# Mutations in a minibinder against a DUF951 domain-containing protein

The target, a DUF951 domain-containing protein from Chloroflexota, has the sequence: MLPDLQLNDRLRLRKPHPCGSYEWTVVRLGADIGLECCKCKRRVLLTRRELSRRLKAILPQGEKNGQ

The starting design, a 94-residue helical minibinder, is: SMREVIRQIEVLDDILTVLSFLPEGDSPAMRRYLARAASFLIGEVDDPEVRRLLRRFRRGVRRREPSVRETAGLIREVVFDEIDRLERLLAAMQ

This is the structural model for those sequences.
């Protein structure tokens, strides 16, 4: 089950991008979901089915301290 | 066994993950990553049709063949069908 996603949601996936990062930002909503790797900024387009299988968590949006 | 079915579903999910990186571009680093990942997954997957298509995909990546995206699409279709079959089998084991 894929939860309702919003643009700019930060996601942790179960498997990393080849650059090593597990975290992605939602940059496109539609029939497919566009994700941008938080480390290297490369983008992937996943079907909702593919994303639901790979999603570990929607991360909290609490930023600020930079550390 | 149930454990073996679960493991194969995980292998199939890994295949989908690797294929999702193909559109990022044609760089030597990405070609090297895709070819090595395909080689590992060829050794892990049980389904002979998926294995055959992965070999075709790996060859296409290494040779920079224009049809590699079409091959990836075929793999995705067969992989989703096999996941569906295995998930139904797993549910029936309970």
């Amino acid at each position: 089950m894929l939860p309702d996603l919003q643009l700019n949601d930060r996601l942790r996936l179960r498997k990393p991008h080849p650059c090593g990062s597990y975290e992605w930002t939602v940059v496109r909503l539609g029939a497919d979901i566009g994700l941008e790797c938080c480390k290297c900024k490369r983008r992937v387009l996943l079907t909702r089915r593919e994303l639901s299988r790979r999603l570990k968590a929607i991360l909290p949006q609490g930023e600020k301290n930079g550390q | 066994s149930m454990r073996e079915v679960i493991r194969q579903i995980e292998v199939l999910d890994d295949i989908l993950t690797v294929l999702s990186f193909l559109p990022e571009g044609d760089s030597p680093a990405m070609r090297r990553y895709l070819a090595r990942a395909a080689s590992f997954l060829i050794g892990e997957v049980d389904d002979p049709e998926v294995r055959r298509l992965l070999r075709r995909f790996r060859r296409g990546v290494r040779r920079r063949e224009p049809s590699v995206r079409e091959t990836a699409g075929l793999i995705r279709e067969v992989v989703f069908d096999e996941i569906d079959r295995l998930e139904r089998l797993l549910a029936a084991m309970q």

The target site comprises loop residues Lys15, Pro16, His17, Pro18 and Thr47, strand residues Trp24, Arg42, Arg43, Val44 and Leu46, and helical residues Arg49, Glu50, Arg53 and Arg54. All structures and outcomes are computed, not measured. Each trial mutates the baseline, the best binder so far, which initially has no reliably modelled placement on the target.

## Trial 1: D14E/E24K/F80I/E87M

For predicted binding, D14E/E24K/F80I/E87M is detrimental. These mutations in helices 1 and 4 make the binder less acidic, but neither design docks convincingly, so contacts cannot explain the decline.

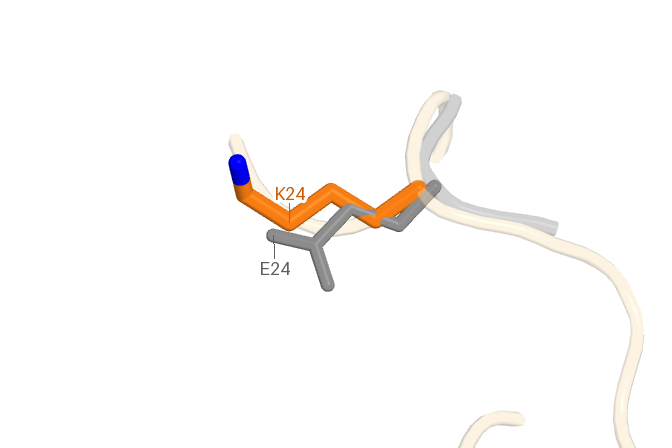
E24K, with the old binder laid onto the new pose; old side chains are gray, new ones orange and target residues blue, though none is near enough to draw here. Here and below, any dashes link polar atoms that lie close in one sampled model; the text counts only contacts that most of the models share.

## Trial 2: R76K

The R76K variant is predicted to bind better and becomes the baseline. A credible complex emerges, with Lys76 in helix 4 lying against the target's Glu50 and forming a salt bridge. Arginine is also positive, so lysine's advantage may lie in its slimmer tip.

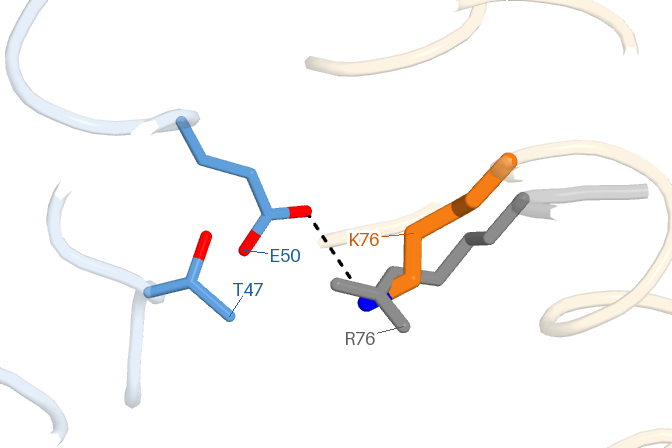
R76K with target residues Thr47 and Glu50.

## Trial 3: F21E

The F21E variant looks like a far worse binder than the baseline in the model. Phe21, in helix 1, nestles against the target's His17, Pro18, Trp24 and Val44. Glutamate leaves the docking uncertain, probably because this largely nonpolar patch accommodates a charge poorly.

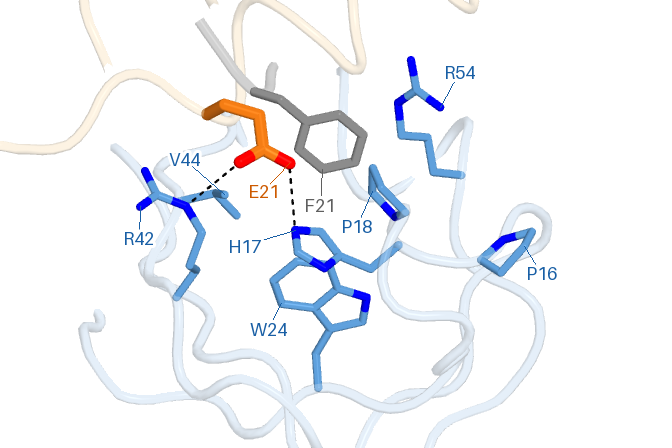
F21E with target residues including His17, Pro18, Trp24 and Val44.

## Trial 4: G25A

For predicted binding, G25A is highly beneficial, and it is carried forward. Neither residue at this loop position touches the target consistently, and the binder's Phe80 loses contact with the target's Arg53, so contacts do not explain the gain. Alanine may restrain the loop in a useful conformation.

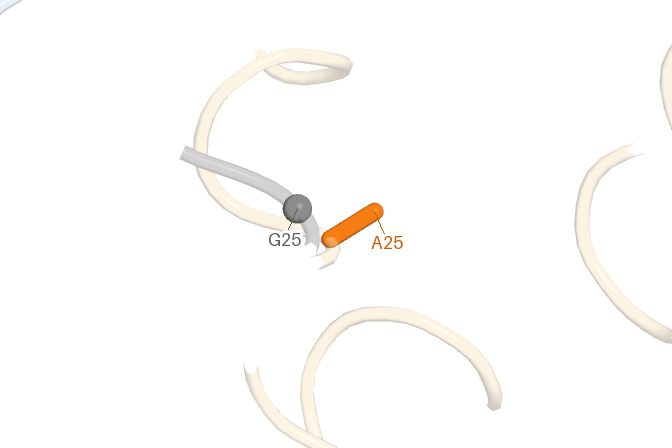
G25A, with no target residue close enough to draw.

## Trial 5: D26T

The D26T variant is expected to bind worse. Asp26, in the same loop, pairs with the target's Arg42, whereas uncharged threonine makes no lasting contact. The lost salt bridge apparently outweighs the restored contact between the binder's Phe80 and the target's Arg53.

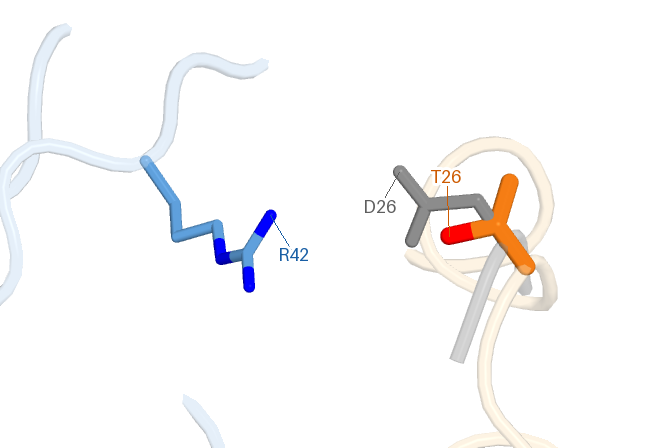
D26T with target residue Arg42.

## Trial 6: E24D

The E24D variant is modelled as a far worse binder than the baseline. Glu24, in helix 1, lies against the target's His17 and Arg42, hydrogen bonding to the first and forming a salt bridge with the second. Aspartate loses only the packing against His17, suggesting that reach matters alongside charge.

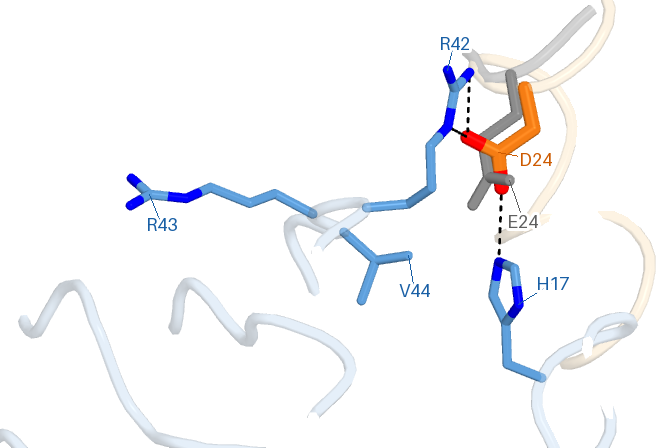
E24D with target residues His17, Arg42, Arg43 and Val44.

## Trial 7: D46E

For predicted binding, D46E is essentially neutral, and the baseline stands. Neither acid at this loop position engages the target steadily. The binder's Lys76 gains packing against the target's Glu50, without evident benefit.

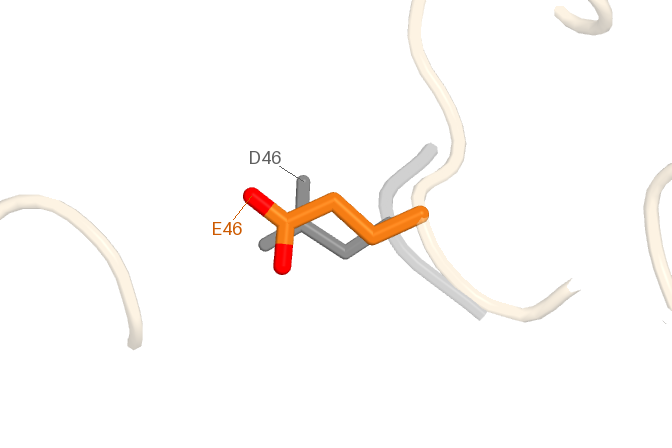
D46E, with no target residue close enough to draw.

## Trial 8: D13S/D14V/E24T/I83F

The D13S/D14V/E24T/I83F variant is predicted to bind far worse. In the baseline, Asp13, Asp14 and Glu24 of helix 1 pair with the target's Arg53, Lys15 and Arg42, respectively, while Ile83 in helix 4 rests against Arg53. The variant has no dependable placement. Removing these acids is a plausible cause, but no single mutation can be blamed.

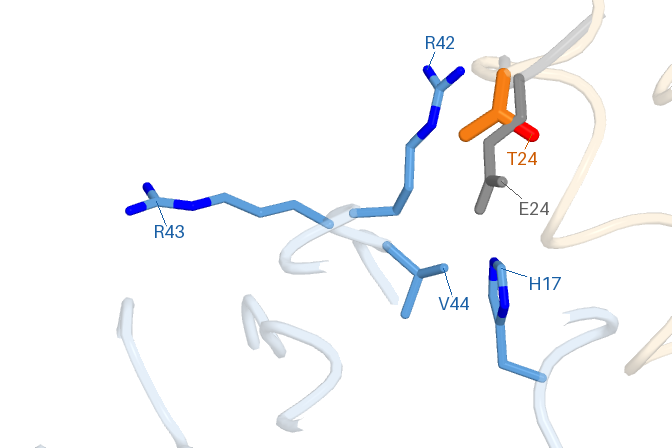
E24T with target residues His17, Arg42, Arg43 and Val44, the variant laid onto the earlier design's pose.

## Trial 9: I83W

The I83W variant looks like a far worse binder in the prediction. The contact of Ile83 with the target's Arg53 gives way to an uncertain docking. Tryptophan's large rings may not fit where the compact isoleucine does.

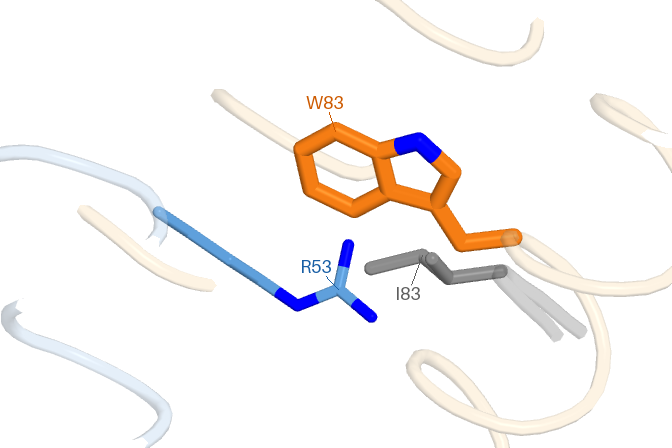
I83W with target residue Arg53.

## Trial 10: S20E/M30Q/Y33F/K76M

For predicted binding, S20E/M30Q/Y33F/K76M is strongly detrimental. In the baseline, Ser20 in helix 1 hydrogen bonds to the target's Arg54, Met30 and Tyr33 in helix 2 contact its Pro18, and Lys76 pairs with its Glu50. With all of these altered, no reliable complex forms, and the individual effects cannot be separated.

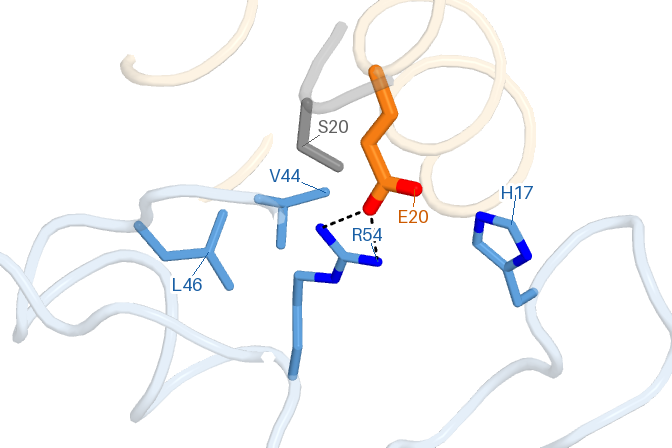
S20E with target residues His17, Val44, Leu46 and Arg54.

## Trial 11: I83E

The I83E variant is computed to bind far worse. Glu83 keeps the contact with the target's Arg53 and forms salt bridges with it and Arg49, while the binder's Phe80 gains a backbone hydrogen bond to Arg49. These gains do not explain the outcome. The cost of stripping water from a charged group at a packed position may exceed their value.

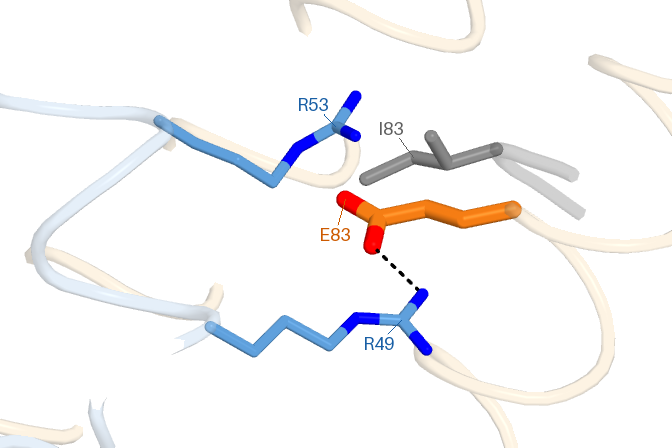
I83E with target residues Arg49 and Arg53.

## Trial 12: I6E/T17V/A29D/V68A

The I6E/T17V/A29D/V68A variant is modelled as a better binder and becomes the baseline. In helix 1, Thr17 touches the target's Arg54, whereas Val17 also meets Lys15, plausibly suiting the nonpolar stems of both side chains. The binder's Lys76 also gains packing against the target's Glu50. Positions 6, 29 and 68, in helices 1, 2 and 4, make no persistent target contact before or after, but the credit belongs to the whole set.

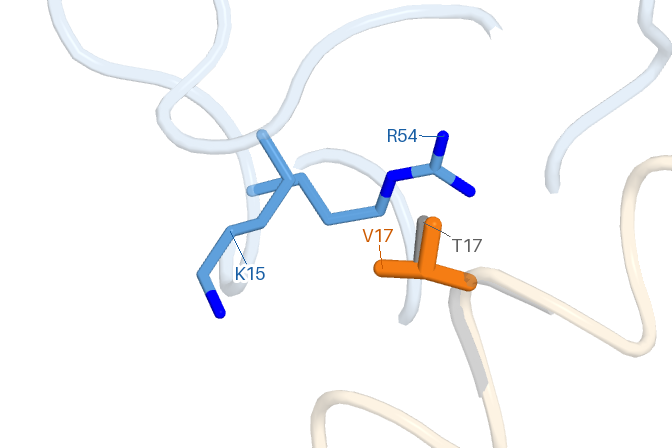
T17V with target residues Lys15 and Arg54.

## Trial 13: D13P

For predicted binding, D13P is severely detrimental. Asp13 forms a salt bridge with the target's Arg53, and the proline variant cannot be placed with confidence. Proline both removes the charge and tends to disrupt helices, so either effect could be responsible.

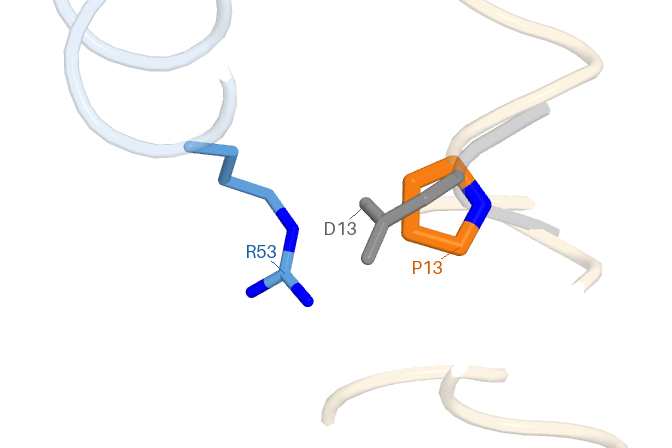
D13P with target residue Arg53, the variant laid onto the earlier design's pose.

## Trial 14: K76N

The K76N variant is expected to bind far worse. Lys76 lies along the target's Glu50 and pairs with its charge, while the shorter, neutral asparagine only grazes it. Both reach and charge probably contribute.

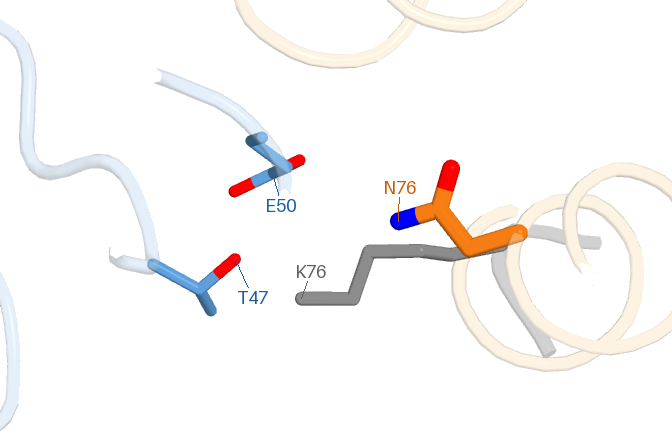
K76N with target residues Thr47 and Glu50.

## Trial 15: V17Y

The V17Y variant looks like a far worse binder in the model. Tyrosine retains valine's contacts with the target's Lys15 and Arg54, and adds packing and a hydrogen bond to the backbone at Pro16. The added contacts do not account for the decline, though the bulky ring may hinder close seating of helix 1.

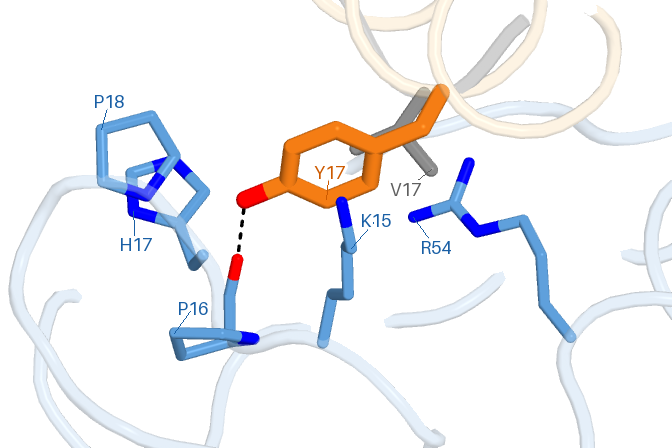
V17Y with target residues including Lys15, Pro16 and Arg54.

## Trial 16: D14N

For predicted binding, D14N is strongly detrimental. The salt bridge from Asp14 to the target's Lys15 becomes a hydrogen bond, and the binder's Lys76 loses packing against the target's Glu50. Asparagine closely matches aspartate in shape, which points to charge as the important property.

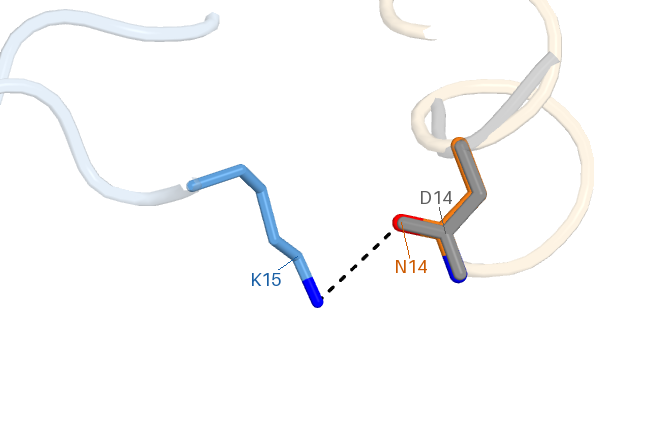
D14N with target residue Lys15.

## Trial 17: E24I

The E24I variant is predicted to bind far worse. Isoleucine cannot reproduce the hydrogen bond of Glu24 to the target's His17 or its salt bridge with Arg42, and the docking becomes unreliable. Together with E24D, this suggests a need for both length and negative charge.

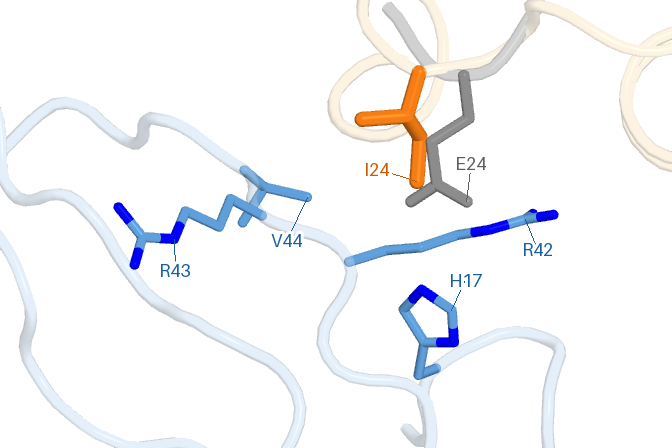
E24I with target residues His17, Arg42, Arg43 and Val44.

## What the target wants from a binder

The best design carries I6E/T17V/G25A/A29D/V68A/R76K. It has a confidently modelled interface and is predicted to bind far better than the starting design.

Its sequence is: SMREVERQIEVLDDILVVLSFLPEADSPDMRRYLARAASFLIGEVDDPEVRRLLRRFRRGVRRREPSARETAGLIKEVVFDEIDRLERLLAAMQ

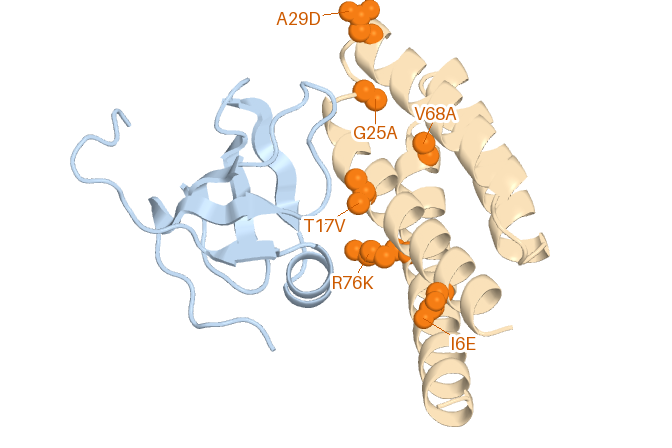
The final complex, with the target pale blue, the binder pale orange and side chains that differ from the start as orange spheres.

The predictions favor acids facing the target's basic residues: binder Asp13 at Arg53, Asp14 at Lys15, and Glu24 and Asp26 at Arg42. In the opposite direction, the target's Glu50 is best met by lysine at binder position 76. The binder's Asp84 and Glu87 also pair with the target's Arg49 and Arg53, although neither is tested alone.

The favored nonpolar contacts are binder Phe21 against the target's His17, Pro18, Trp24 and Val44, with compact side chains at 17 and 83 against its lysine and arginine residues. Alanine is preferred to glycine at binder position 25, despite making no steady contact. Also present, but not individually tested, are binder Ser20 at the target's Arg54, Met30 and Tyr33 at Pro18, and Phe80 at Arg49, Glu50 and Arg53.

The predictions disfavor neutralizing the binder's paired charges, shortening Glu24, introducing proline at 13, placing an acid at 21 or 83, and putting large aromatics at 17 or 83. As I83E and V17Y show, additional contacts need not improve predicted binding.